User: How does a binder cover a greasy, methionine-rich surface while satisfying the charged and polar side chains scattered across it? That is the problem at this site on a DUF1844 domain-containing protein.

Target: MSAEEKNPLHFHPPMADMFADEDSARFFQIVQMLQRSTMLHMGYLPDQENAFHYNLLEAKEGIEVLRMFQKKTLGNLTTQETQMLRTVISELQMQFTKAPQLHRKRQEEQAQSEVIRETFNKPQDGPVEDLSTSASSEEE

Starting 68-residue minibinder: MTDEEIREELLRQLREIREKIREVREKGYRYYNRQVRAAEADPAIALEELEFLLSTMRMMYRIWKASQ

Backbone model:
Amino acid sequence: MSAEEKNPLHFHPPMADMFADEDSARFFQIVQMLQRSTMLHMGYLPDQENAFHYNLLEAKEGIEVLRMFQKKTLGNLTTQETQMLRTVISELQMQFTKAPQLHRKRQEEQAQSEVIRETFNKPQDGPVEDLSTSASSEEE
Amino acid sequence: MTDEEIREELLRQLREIREKIREVREKGYRYYNRQVRAAEADPAIALEELEFLLSTMRMMYRIWKASQ
């Protein structure tokens, strides 16, 4: 069995080989970081504690930061960098329009799950006066 | 790396991501928890992360391929 088959799965694209230089790789990395942060605010990705967030004002700001980045780098990007940035902004704008629907769907699924769990998990949840405490009620 | 080596590596990683997604969808929570510590993994969360990784790598492949 080869060493690759024994290793944990690692998804590491060969960035330095795919792009013109190390700075192009850094450019893609920062754009991806901003994309991920913006998607987190739209509820598409969880945070480090596996919780989902929904804050469209922050998501809109993330998109605006990328658009500003695009404007301020005009004339200084390679074709690949330009295409990557354009694609990311376009995808985020589309995801932004769909985010309210995703959020409502997730809330509906969560509410249904909570109702079922509450009904199933509380067959004996009613308050039961503890008759075994008669010793304490007798004396003090 | 040569262009062909880059292409082969990207396609290999894309296939592995797709296979992992398929396994999580079909085998569910138990399979994912064997691959990651159970207390730290939620299948729905893992699937969202894998789908983002897949989308990102497909975009990178398309951009790289178009520049060839």

Expert: It must match nonpolar shapes without stranding polar groups away from water. All structures and binding effects here are computed, not measured.

User: Round 1 is S67->E, in binder helix 3, where serine hydrogen-bonds to and rests against target Q80. Is it predicted to improve on the start?

Expert: No, a step backward. No reliable pose emerges; the longer, charged side chain may be hard to accommodate in this design.

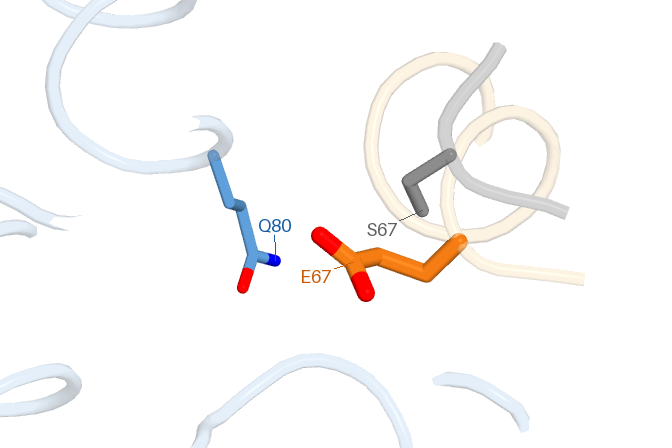
S67->E beside target Q80, with the old side chain gray, the new one orange and target residues blue. Only one of the repeated predictions is pictured each time, with dashes for its possible hydrogen bonds; some don't hold up in repeat predictions, and the text doesn't count them.

User: Binder T56 lies against target Q32. Does T56->H make the binder less sticky?

Expert: Yes, less sticky in the prediction. Its placement becomes uncertain, perhaps because an imidazole ring needs more room than threonine.

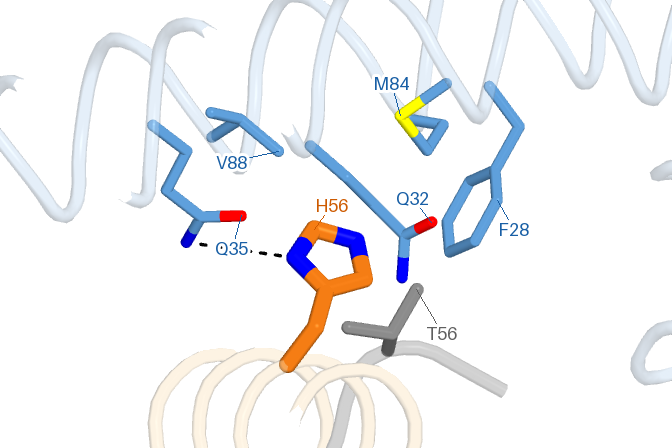
T56->H with target F28, Q32, Q35, M84 and V88.

User: Binder W64 contacts target M18. Estimate whether W64->F improves, impairs or maintains binding.

Expert: It likely impairs binding, and no dependable complex results. The smaller ring may cover the methionine less well.

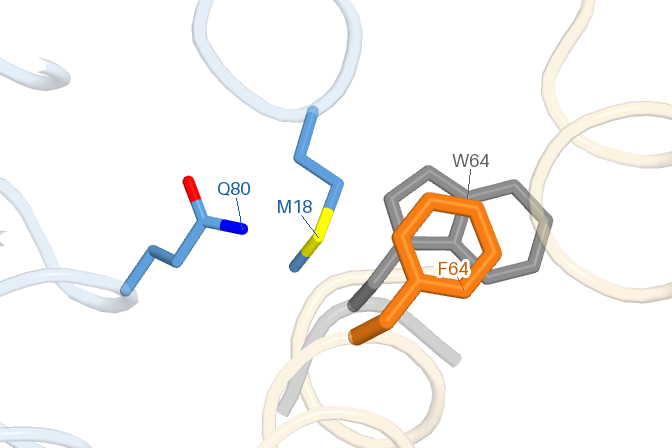
W64->F with target M18 and Q80.

User: Binder M60 nestles among target P13, M15, M18 and F19. Which direction does binding move with M60->V?

Expert: Downward, as modelled, with the pose unresolved. Short, branched valine probably cannot reach as far into this nonpolar patch.

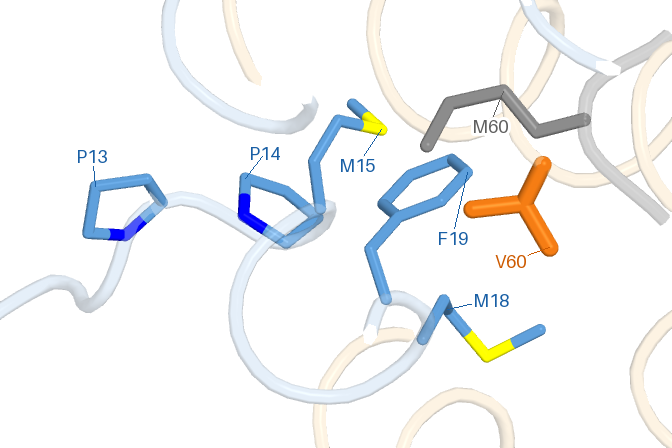
M60->V with target P13, P14, M15, M18 and F19.

User: In helix 1, binder E16 leans on target F11. Is E16->K a predicted improvement?

Expert: No, a setback, with no trustworthy pose. The charge reverses, but the old contact with phenylalanine does not explain why that matters.

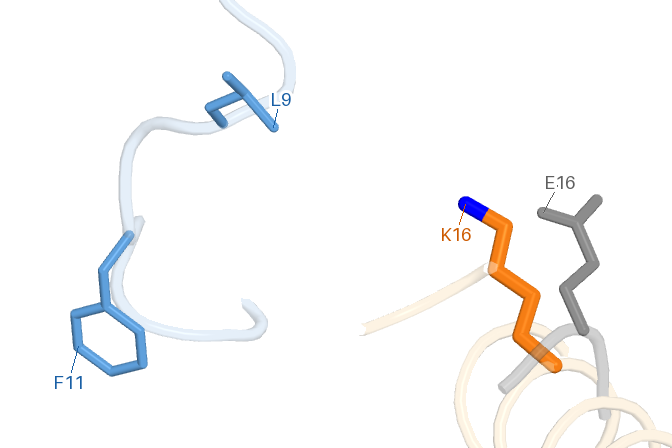
E16->K with target L9 and F11.

User: Binder E49 forms a salt bridge with target R36. Does E49->N cost stickiness?

Expert: Yes, it is expected to. The docking becomes unclear, plausibly because shorter, neutral asparagine cannot replace the charge pair.

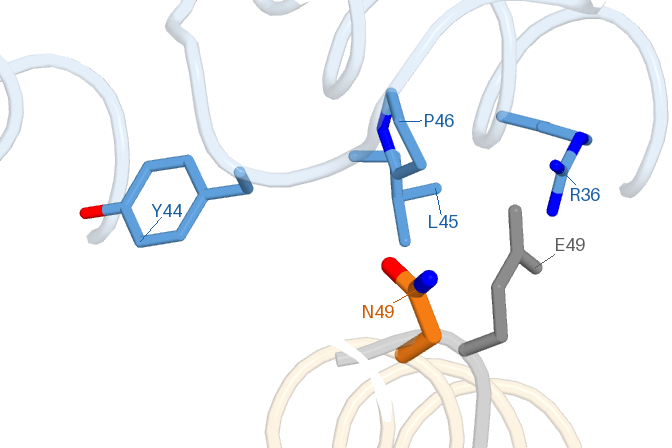
E49->N laid onto the earlier pose, with target R36, Y44, L45 and P46.

User: Binder Q13 hydrogen-bonds to the backbone of target H12. Does Q13->L improve, impair or maintain binding?

Expert: It likely impairs binding. New contacts cannot be assigned, but leucine's side chain cannot make that hydrogen bond, which may explain the loss. The start remains the running best.

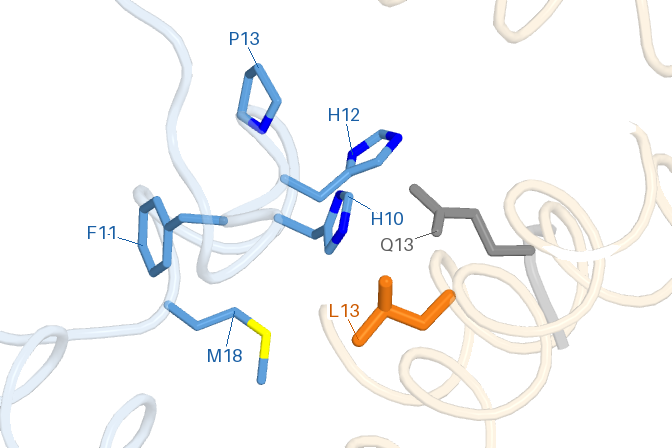
Q13->L with target H10, F11, H12, P13 and M18.

User: Binder E26, at the start of helix 2, has no lasting target contact. Which way does E26->P move binding?

Expert: Sharply upward, in the prediction. Proline makes no steady contact either, but the pose shifts. Binder K27 now meets target D17, and binder E48 meets target Y44. Binder M1 and I6 leave target D17, and binder L10 leaves target P14. Proline restricts the backbone and often suits a helix's first turn, so it may favor this arrangement indirectly. P26 is carried forward.

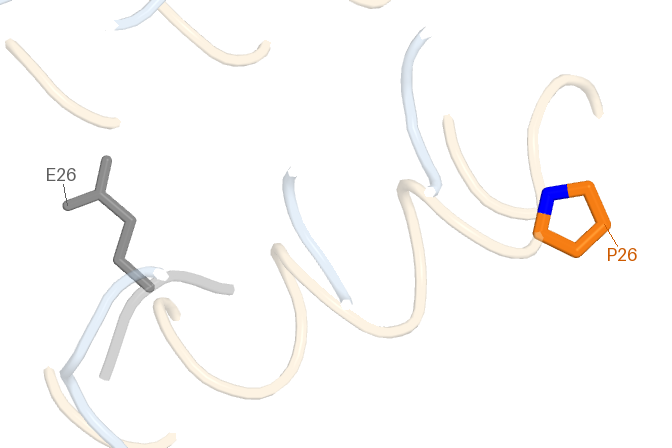
E26->P, with the old binder laid onto the new pose and no target residue close enough to draw.

User: Binder I63 touches target Q80, Q83 and M84. Is I63->T predicted to beat the running best?

Expert: No, roughly equal. Threonine retains only target Q80, suggesting that the other contacts add little. I63 stays.

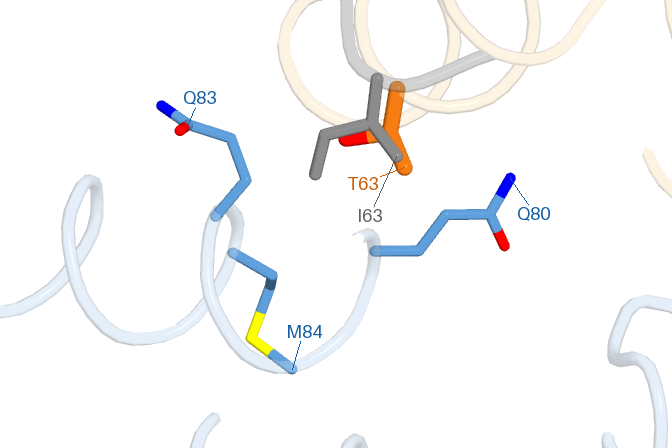
I63->T with target Q80, Q83 and M84.

User: Binder D42 sits in a loop without steady target contact. Does D42->N make the binder less sticky?

Expert: No, it is predicted to become stickier. Asparagine also lacks a steady partner, so contacts do not explain the gain. Removing a negative charge might alter the loop or the longer-range electrostatics. N42 joins P26 in the running best.

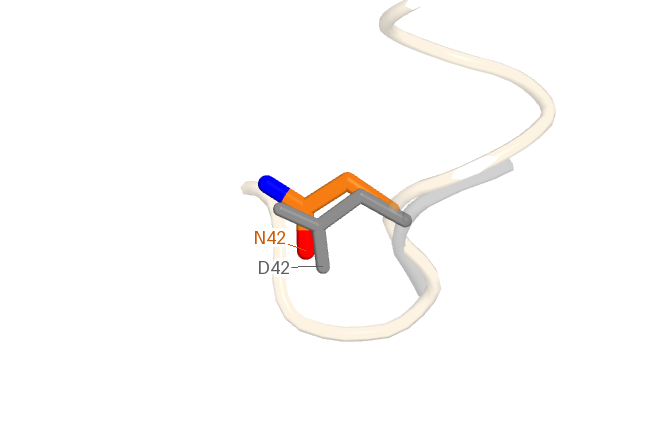
D42->N, with no target residue close enough to draw.

User: Round 11 tries S67->E on this new background, where serine still hydrogen-bonds to target Q80. Is binding improved, impaired or maintained?

Expert: Likely maintained. Glutamate keeps a hydrogen bond to target Q80, so its earlier penalty seems to depend on the surrounding design. S67 stays.

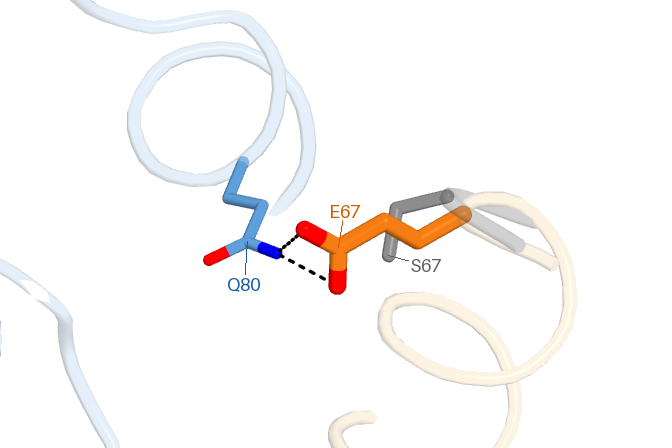
S67->E with target Q80.

User: Binder R30, in helix 2, has no persistent target partner. Where does binding move with R30->E?

Expert: Nowhere; the prediction stays flat. Glutamate finds no partner either, which probably explains why the charge reversal is tolerated. R30 is retained.

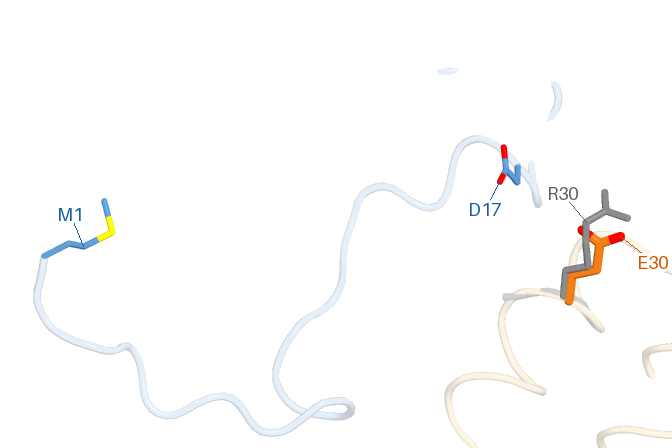
R30->E with target M1 and D17.

User: Binder F52 sits against target Q32, Q35, R36, M39 and L45. Is F52->H expected to be an improvement?

Expert: No, a large step backward, leaving no credible pose. Smaller, more polar histidine probably fits poorly against methionine, leucine and the hydrocarbon stems of the polar residues.

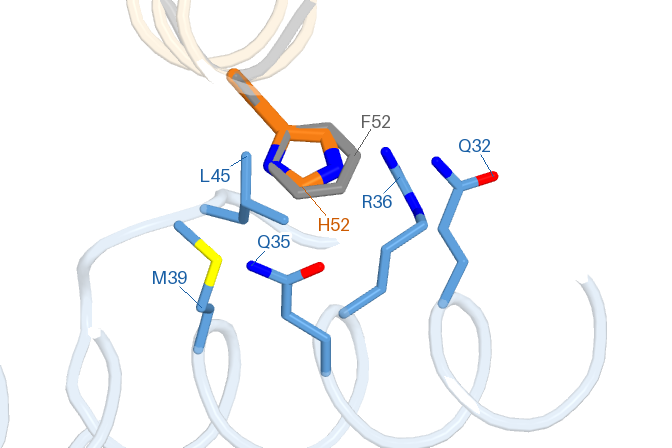
Binder F52->H laid onto the earlier pose, with target Q32, Q35, R36, M39 and L45.

User: Binder loop residue A44 just grazes target N50. Is the A44->L variant less sticky?

Expert: Yes, by prediction. Leucine gains no steady contact. Losing so faint a touch hardly explains the result, though an exposed greasy side chain might disfavor the loop's shape.

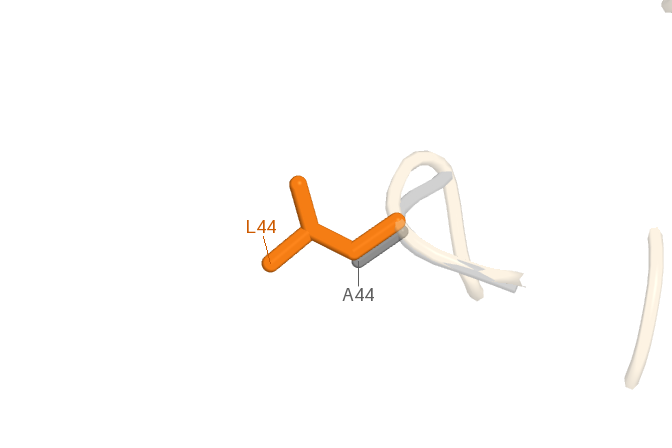
A44->L, with no target residue close enough to draw.

User: Binder loop residue R25 hydrogen-bonds to the backbone of target M18. Estimate how R25->L affects binding.

Expert: It likely maintains binding. Leucine only brushes target M18. Binder W64 trades target M18 for target F19 and Q80, while binder M60 loses target F19. This repacking may offset the missing bond, or the bond may matter little. R25 stays.

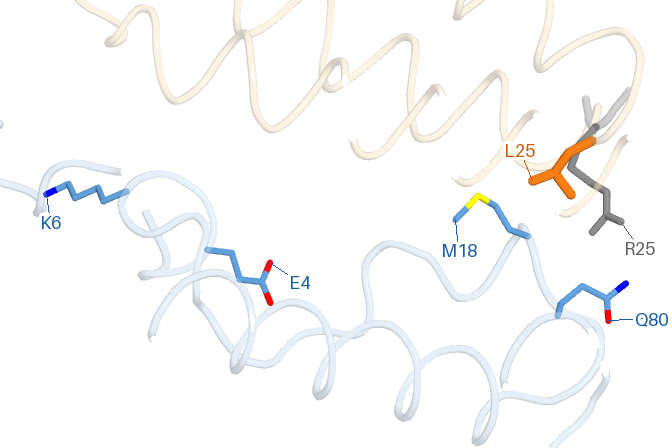
R25->L with target E4, K6, M18 and Q80.

User: Starting from that same arginine and its backbone bond, which direction does R25->N take binding?

Expert: Neither; computed binding stays level. Asparagine preserves the bond to target M18, though leucine's result suggests it is dispensable. The running best is unchanged.

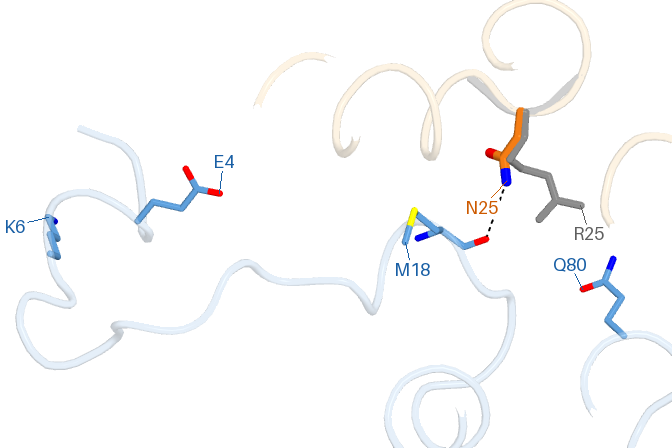
R25->N with target E4, K6, M18 and Q80.

User: In helix 3, binder E48 rests on target Y44, L45 and F52. Is E48->R predicted to improve on the running best?

Expert: No, it is far worse. Arginine keeps target Y44 and F52 but loses target L45. It may also be repelled by nearby target R106, which forms a salt bridge with binder E48 in the starting design.

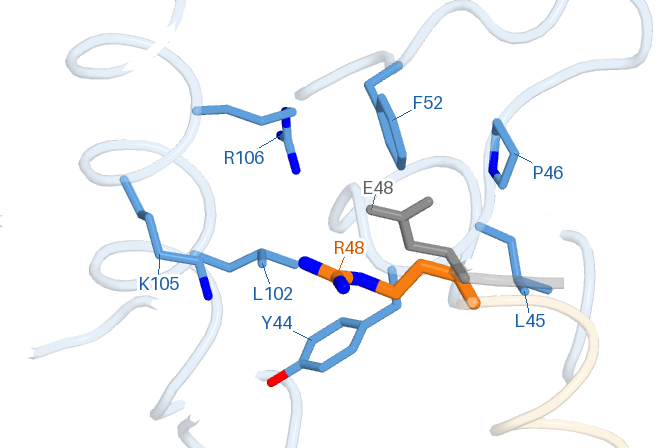
E48->R with target Y44, L45, P46, F52, L102, K105 and R106.

User: Which design is best overall?

Expert: The one carrying the mutations E26->P and D42->N, predicted to bind far better than the start and modelled with a confident interface.

Final sequence: MTDEEIREELLRQLREIREKIREVRPKGYRYYNRQVRAAEANPAIALEELEFLLSTMRMMYRIWKASQ

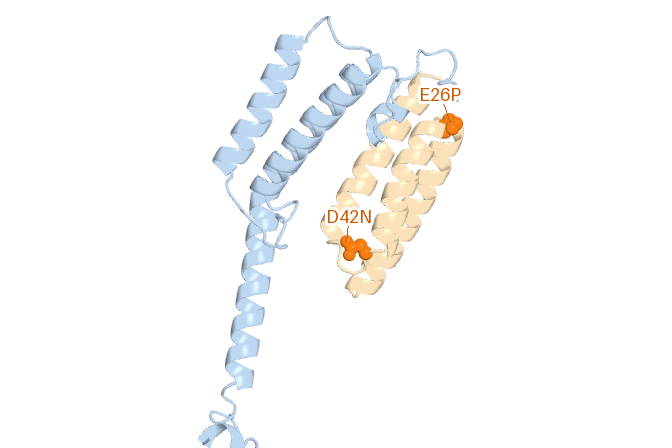
The final complex, with the target pale blue, the binder pale orange and the side chains from E26->P and D42->N as orange spheres.

User: What does this target want from a binder?

Expert: The predictions favor an interface carried mainly by binder helix 3. Position 52 suits a nonpolar aromatic ring against target M39 and L45. Glutamate suits both 48, beside target Y44, and 49, paired with target R36. On the starting design, compact T56, long M60 and broad W64 each beat the alternative tried; the latter two cover the patch around target M18 and F19.

In the final model, binder Y31 and Y32 also cover target M18, binder M59 meets target M84, T87 and V88, and binder S55 hydrogen-bonds to target E91, though no round tests these. Away from direct contact, the predictions favor proline at binder position 26 and asparagine at 42. Binder positions 25, 30 and 63 tolerate the substitutions tried, while 67 accepts glutamate only on the later background.

Above all, the predictions argue against histidine at binder position 52 and arginine at 48. They also disfavor leucine at 44 and, on the starting design, leucine at 13, lysine at 16, losing the charge at 49, enlarging 56, or shrinking 60 or 64.